# Side-chain replacements in a minibinder against Immunity protein 10

The target was Immunity protein 10 from Pseudomonadota.

Target sequence: MDLHVTVSASEFDEHYEMALVYCFDQAKNYCFSLTRFPDSEEIEIMVHDQLNHRVNDLRVDLNFNSIDVALSNEVSKNLDGHASYSIVFNPSETDINELDKAFKKIFEGKSGFKNKTTN

Starting binder sequence: MLEKFKKLVKEIAELAAKAAAHGFTALFKEVHKLYYTTVDVRDNLAELTQFEKSYMYMGTFLALEHLQEKFEELVAEQAQ

Structure prediction before any mutation:
């Protein structure tokens, strides 16, 4: 699924007390988010209109102007059937360092995240 | 979006009542904080962008789900 998004990212959101990466495509009215509570070993995926599923790990690549996500067929079936996302964001409107920190917190102790913006 | 936040406020209030009835004081305080934050969002939706509404709905929904699970854990601990 191809998304063109505004991104909000935090290692710890003070209101909801969790690490989050929230991507919203206004034209499609579609969200993709990853969250993790400090006391949880699982990552929560939420897409579209509150379809959510918890996983131990997933594949996420952070590029200069995109986030690439791969879901297993089992996970995609528990959501809305999309097994992959190409999430394009505007790098001039996105704090890449904050986004990287949020992903690193969400994937703490896991192997599914890779920051491809570094050599 | 207003109807979705009205539903969340109702569910948070129900969890607060259950936490109070079970004497789960620490949980009640967390739920009570979420309740008032969510009431404020519900009552000021017209002042929020589409992004903000969607973001706050996601955050509130997940925070409530987390607190509901804490409630179920505490109930299970009492039963032992």
């Amino acid at each position: 699924m191809d998304l063109h998004v505004t991104v909000s990212a935090s290692e710890f959101d003070e209101h909801y007390e969790m690490a989050l990466v929230y991507c919203f495509d206004q034209a499609k009215n579609y969200c993709f988010s990853l969250t993790r509570f400090p006391d949880s070993e699982e990552i929560e995926i939420m897409v579209h209109d509150q379809l959510n599923h918890r996983v131990n790990d997933l594949r996420v690549d952070l590029n200069f102007n995109s986030i690439d996500v791969a879901l297993s067929n089992e996970v995609s079936k528990n959501l809305d059937g999309h097994a992959s996302y190409s999430i394009v964001f505007n790098p001039s409107e996105t704090d890449i360092n904050e986004l990287d920190k949020a992903f690193k917190k969400i994937f703490e102790g896991k192997s599914g995240f890779k920051n491809k913006t570094t050599n | 979006m207003l109807e979705k936040f009205k539903k969340l406020v109702k569910e948070i209030a129900e969890l607060a009542a259950k936490a109070a009835a079970h004497g789960f004081t620490a949980l009640f305080k967390e739920v009570h904080k979420l309740y008032y934050t969510t009431v404020d969002v519900r009552d000021n939706l017209a002042e929020l962008t589409q992004f903000e509404k969607s973001y706050m709905y996601m955050g509130t929904f997940l925070a409530l789900e987390h607190l509901q699970e804490k409630f179920e854990e505490l109930v299970a601990e009492q039963a032992q």

All structures and binding effects described here were predicted by computation, and none was measured in an experiment.

1. Replacing binder Leu62 and Glu65 with His made the modelled interaction much weaker than in the starting design. Leu62, on the third helix, had rested against target Met18, Thr35, Glu44 and Met46. His62 kept those neighbours, and both histidines hydrogen-bonded to Glu44, but a polar ring probably suited the methionines poorly. Position 65 also lost its salt bridge to target Arg54 and its hydrogen bond to Asn52.

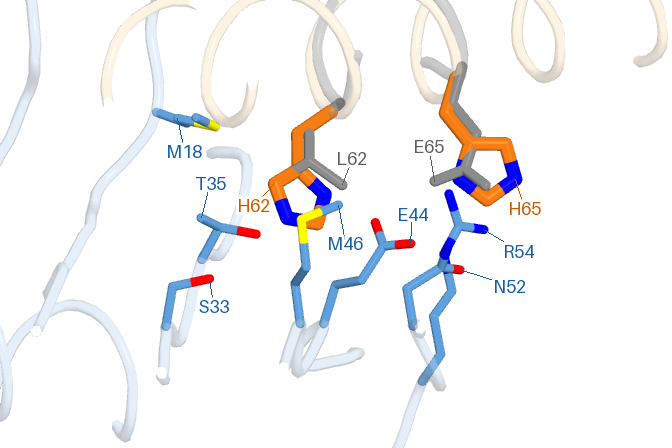
Leu62 to His and Glu65 to His, with old side chains gray, new ones orange, and target residues including Met18, Glu44, Met46 and Arg54 blue. In every panel, a dashed line is a polar contact in that particular model; the discussion ignores those that don't recur across predictions.

2. With Glu30 to Gln and Met56 to His, the modelled interaction became stronger, and this candidate became the working design. Gln30 removed a negative charge near target Glu17. Whereas Met56 had only grazed target Tyr16, His56 lay against it and formed a hydrogen bond. Binder Leu34 and Thr37 also settled onto Tyr16, and binder Lys33 bonded to the backbone of target Glu14. Either reduced repulsion or the closer fit could have been responsible.

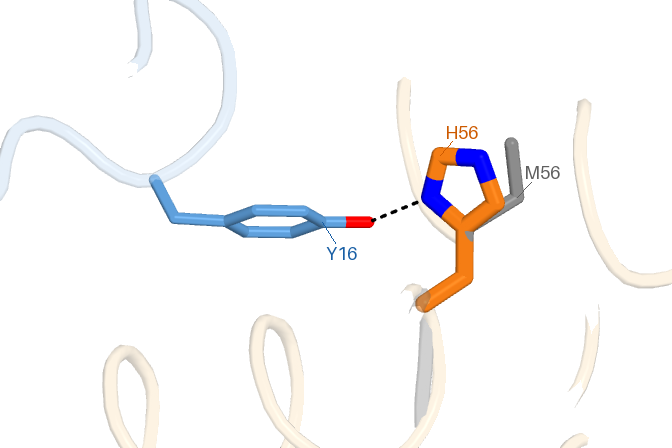
Met56 to His beside target Tyr16.

3. Gly59 to Pro and Glu65 to Arg greatly weakened the modelled interaction. Pro59 pressed against target Tyr16 and Met18, which glycine had hardly reached, but proline lacks a backbone hydrogen-bond donor and may have strained the helix. Arg65 paired with target Glu44 while placing a positive charge beside target Arg54, its former partner, so one repulsion replaced another.

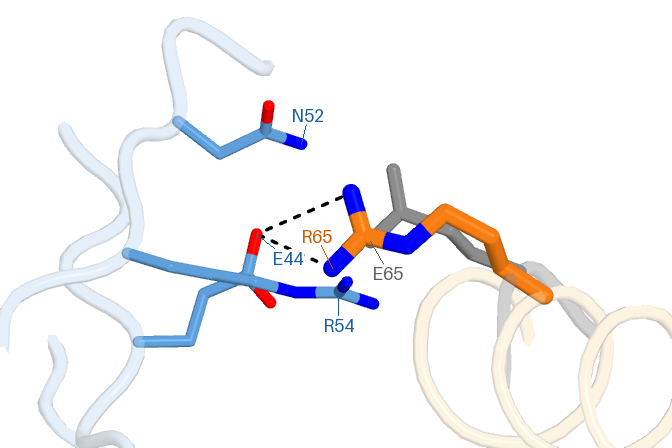
Glu65 to Arg near target Glu44, Asn52 and Arg54.

4. Changing binder Gln50 and Phe51 to Glu left the modelled interaction far weaker. Gln50 had touched target Phe24 and Gln26 and hydrogen-bonded to Asn29, while Phe51 had covered the target's strand residues Thr6, Ser8, Tyr22 and Phe24. The candidate could not be placed reliably, so its contacts were unknown. Burying two carboxylates on this partly aromatic surface would presumably be costly.

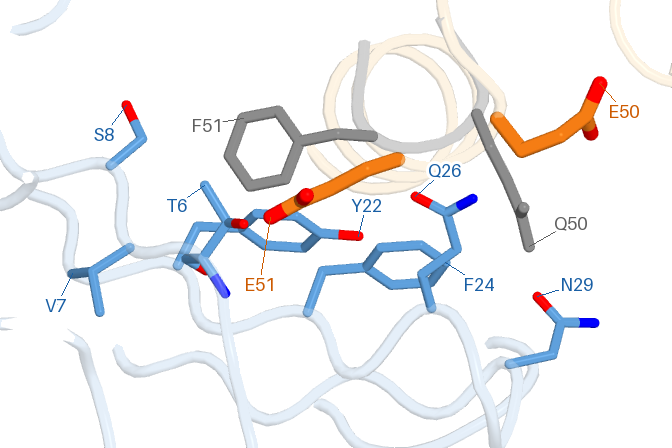
Gln50 to Glu and Phe51 to Glu, laid onto the earlier pose, with target Tyr22, Phe24 and Asn29.

5. Phe51 to Trp and Tyr57 to His left the modelled interaction about the same, and neither was kept. Trp51 still covered target Ser8, Tyr22 and Phe24, though not Thr6. His57 both touched and hydrogen-bonded to target Gln50, as tyrosine had. Each new ring apparently did much the same job as the old one.

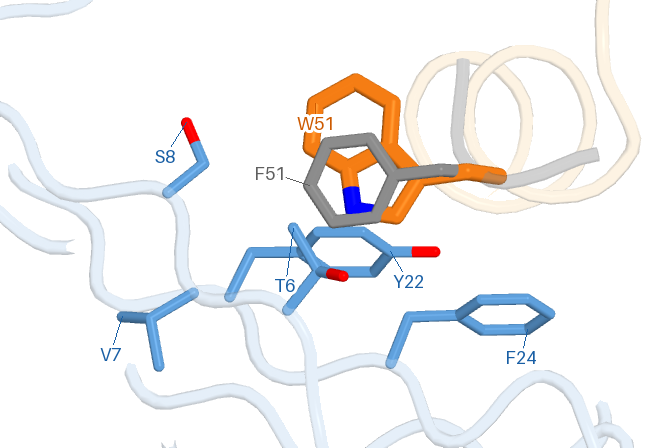
Phe51 to Trp beside target Thr6, Ser8, Tyr22 and Phe24.

6. The candidate carrying Gly59 to Trp and Lys70 to Glu had a much weaker modelled interaction. No dependable binding arrangement emerged. In the working design, Gly59 sat close to target Tyr16 and Met18, probably leaving too little room for an indole ring. Lys70 lay just within reach of target Asp39, which could have repelled a glutamate.

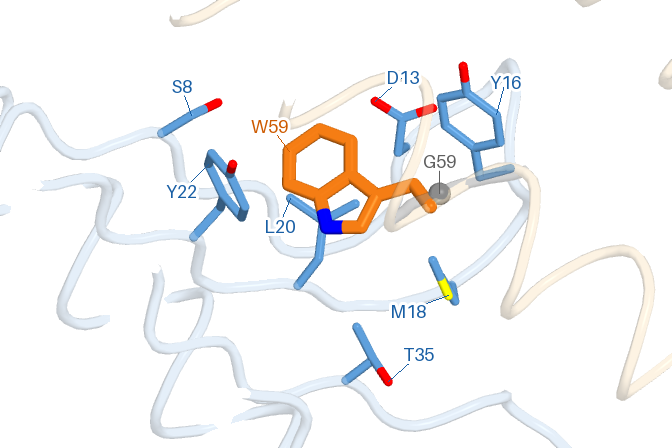
Gly59 to Trp among target Tyr16, Met18 and Leu20.

7. After Lys4 to Tyr and Tyr55 to Arg, the modelled interaction was weaker. Lys4, on the first helix, had formed a salt bridge with target Asp49, whereas Tyr4 found no lasting partner. Arg55 retained the packing against target Ser8, Leu20 and Tyr22 and exchanged a hydrogen bond to Asp13 for a salt bridge. That pairing seemingly could not offset the losses, which included a backbone hydrogen bond with target Tyr22.

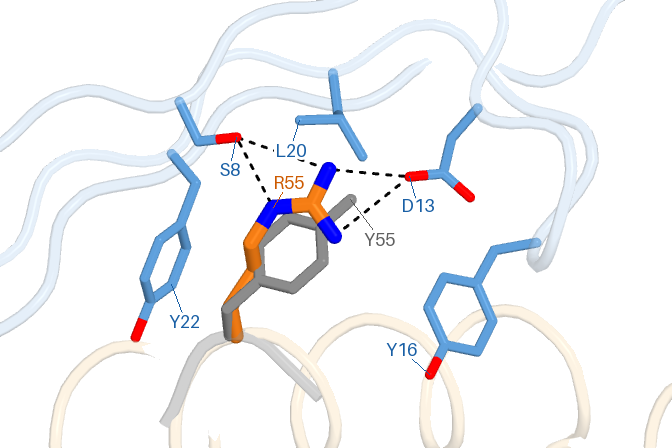
Tyr55 to Arg with target Ser8, Asp13, Leu20 and Tyr22.

8. Leu34 to Arg together with Met58 to His weakened the modelled interaction. Met58 had nestled against target Tyr22 and Met46. His58 added contacts with target Cys31 and Gln50 and a hydrogen bond to Tyr22, while Arg34 bonded to the backbone of target His15. However, binder Thr37 and Ala63 lost touch with target Tyr16. That loosening, or the burial of a polar ring, may have outweighed the new bonds.

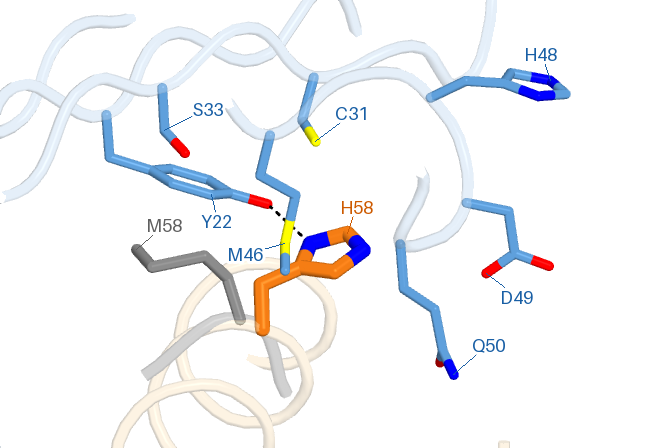
Met58 to His among target Tyr22, Cys31, Met46 and Gln50.

9. With Phe51 to His and Tyr55 to Ile, the modelled interaction became far weaker. Both original rings had lain against target Tyr22, but the binder now sat differently, with His51 at target Phe37 and Asp39 and Ile55 on the patch around target Met18 and Met46. The move suggested that the two rings together had helped to position the helix.

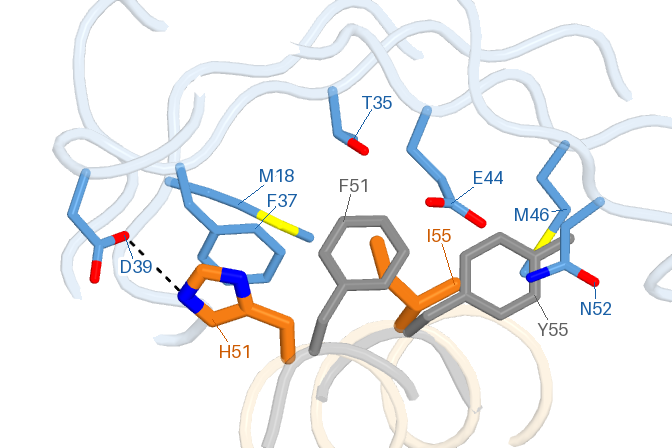
Phe51 to His and Tyr55 to Ile, with the old binder laid onto the new pose, near target Met18, Phe37, Asp39 and Met46.

10. His56 to Tyr and Gly59 to Val gave a weaker modelled interaction. Tyr56 stayed against target Tyr16 but lacked histidine's hydrogen bond. Val59 made fuller contact with target Tyr16 and Met18, yet its branched side chain may have crowded a spot where the helix approached closely.

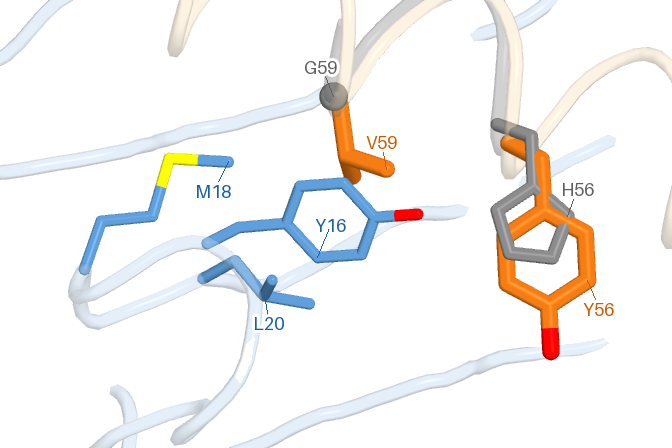
His56 to Tyr and Gly59 to Val near target Tyr16, Met18 and Leu20.

11. Pairing His66 to Phe with Glu69 to Gln sharply weakened the modelled interaction. Phe66 preserved the contact with target Phe37 but could not hydrogen-bond to Asp39 as histidine had. Neutral Gln69 merely brushed target Arg54, where glutamate had made a salt bridge. Polar partners therefore appeared to matter at this end of the interface.

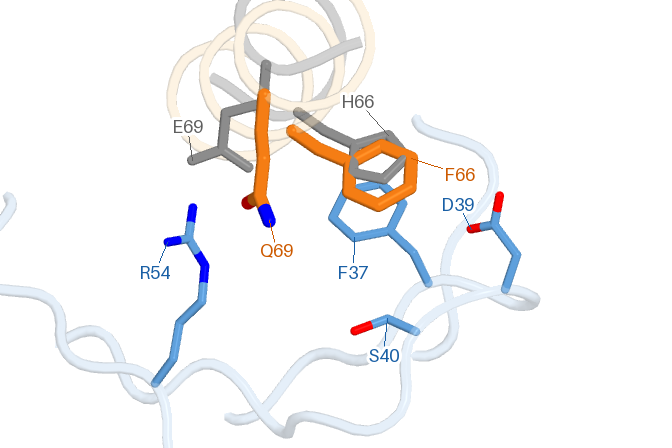
His66 to Phe and Glu69 to Gln with target Phe37, Asp39 and Arg54.

12. Lys33 to Ala and His66 to Met made the modelled interaction weaker. Shortening Lys33, on the second helix, removed its salt bridge to target Glu17 and its hydrogen bond to the Glu14 backbone. Met66 still touched target Phe37 but, like phenylalanine, offered no hydrogen bond to Asp39. Either replacement could have accounted for the decline.

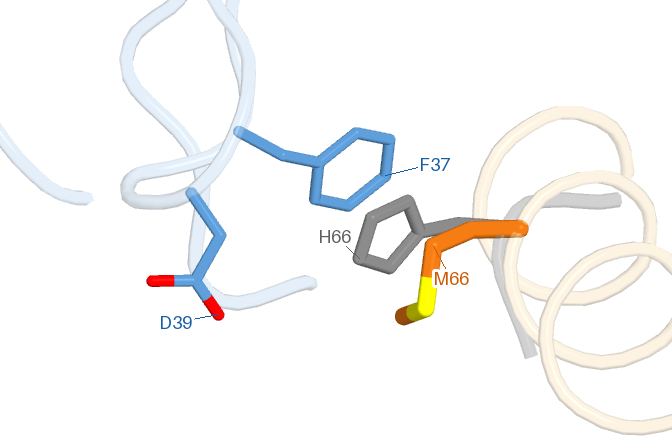
His66 to Met beside target Phe37 and Asp39.

13. Following Tyr55 to Met and Glu65 to Gln, the modelled interaction was essentially unchanged, and the working design was retained. Met55 touched only target Tyr22, giving up tyrosine's wider packing and its hydrogen bond to target Asp13. Gln65 shed both the repulsion from target Glu44 and the salt bridge to Arg54. Those two effects may have cancelled, but the contacts did not explain why the losses at position 55 were tolerated.

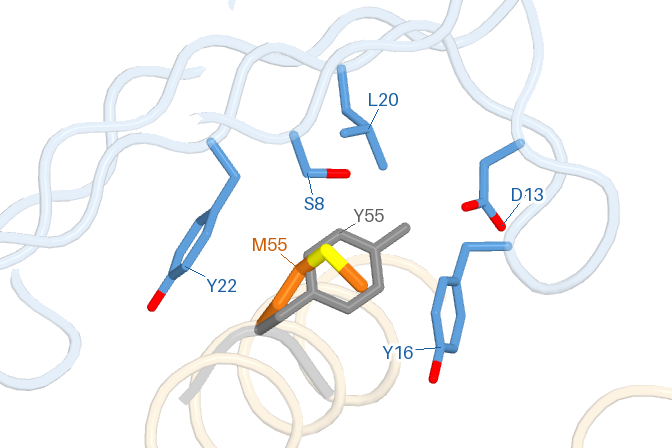
Tyr55 to Met with target Ser8, Asp13, Leu20 and Tyr22.

14. Phe51 to Tyr and Gly59 to Pro produced a much weaker modelled interaction. Tyr51 remained on target Thr6, Tyr22 and Phe24 and hydrogen-bonded to Ser8. Pro59 again met target Tyr16 and Met18, while binder Gln50, Ser54 and His56 each lost a packing contact. Helix distortion by proline seemed the likelier cause, although neither replacement was tested alone.

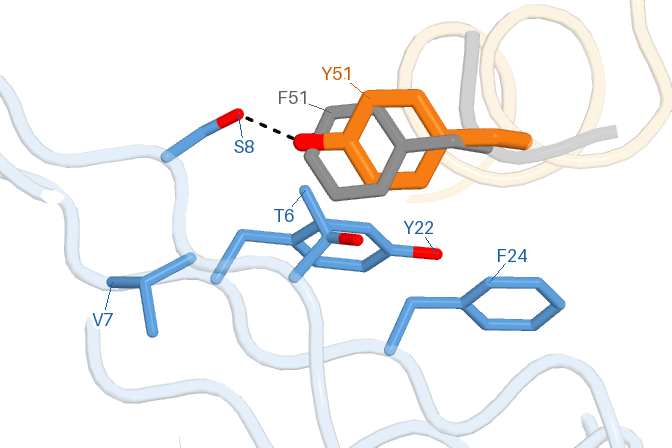
Phe51 to Tyr beside target Thr6, Ser8, Tyr22 and Phe24.

15. When binder Gln50 was changed to Asn and Tyr55 to Asp, the modelled interaction weakened greatly. Position 50 moved from target Phe24, Gln26 and Asn29 to target Met18, Thr35, Phe37 and Glu44. Asp55 lost tyrosine's contacts and bonded to target His15 instead. A short acidic side chain was probably ill suited to the original site beside target Leu20 and Asp13.

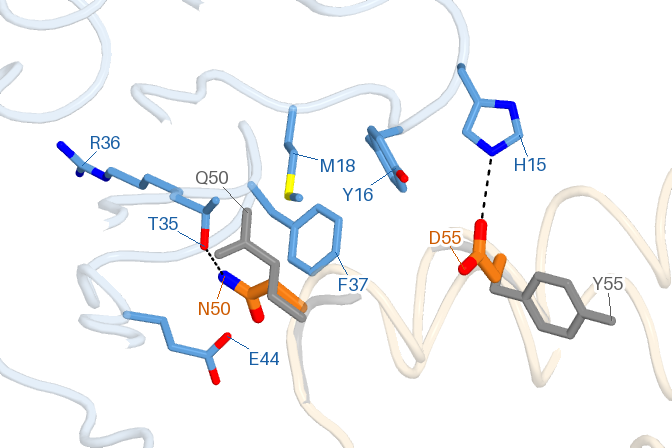
Gln50 to Asn and Tyr55 to Asp, with the old binder laid onto the new pose, near target His15, Met18, Thr35 and Glu44.

16. Leu8 to Phe and Tyr57 to Leu strengthened the modelled interaction, and both entered the working design. Phe8 lightly touched target Gln50, whereas Leu8 had made no consistent contact. Leu57 still lay against that glutamine, with a backbone hydrogen bond replacing tyrosine's side-chain bond. Binder Tyr55 gained a hydrogen bond to target His15 but left Leu20, and binder Gln50 let go of target Gln26 and Asn29. The helices may have seated better, though these mixed changes offered no clear explanation.

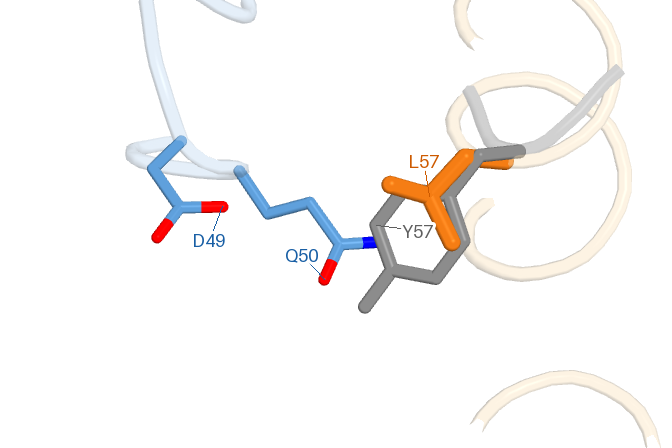
Tyr57 to Leu beside target Asp49 and Gln50.

The best design combined Leu8 to Phe, Glu30 to Gln, Met56 to His and Tyr57 to Leu, and its modelled interaction was much stronger than that of the starting design.

Final binder sequence: MLEKFKKFVKEIAELAAKAAAHGFTALFKQVHKLYYTTVDVRDNLAELTQFEKSYHLMGTFLALEHLQEKFEELVAEQAQ

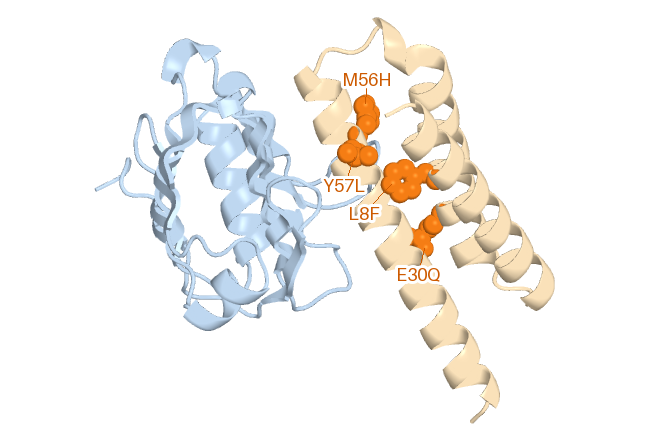
The final complex, with the target pale blue, the binder pale orange, and side chains that differ from the start as orange spheres.

Overall, the predictions favored a binder whose third helix laid nonpolar side chains across the target's strands. That meant Phe or Trp at binder position 51 against target Tyr22 and Phe24, Tyr or Met at binder position 55, and binder Met58, Phe61 and Leu62 around target Met46. Binder position 57 did not need a ring, and did best as Leu alongside Phe8. At the target loop bearing Tyr16 and Glu17, the preferred binder residues were a hydrogen-bonding His56, a positive Lys33, a neutral Gln30 and a tiny Gly59. Around the edges, the predictions favored keeping binder Lys4, His66 and Glu69 paired with target Asp49, Asp39 and Arg54, respectively.

The predictions disfavored proline or bulk at binder position 59, charge at 51 or 55, histidine at 58 or 62, and nonpolar replacements at 66. Because every candidate carried two replacements, each preference at a single position remained an inference.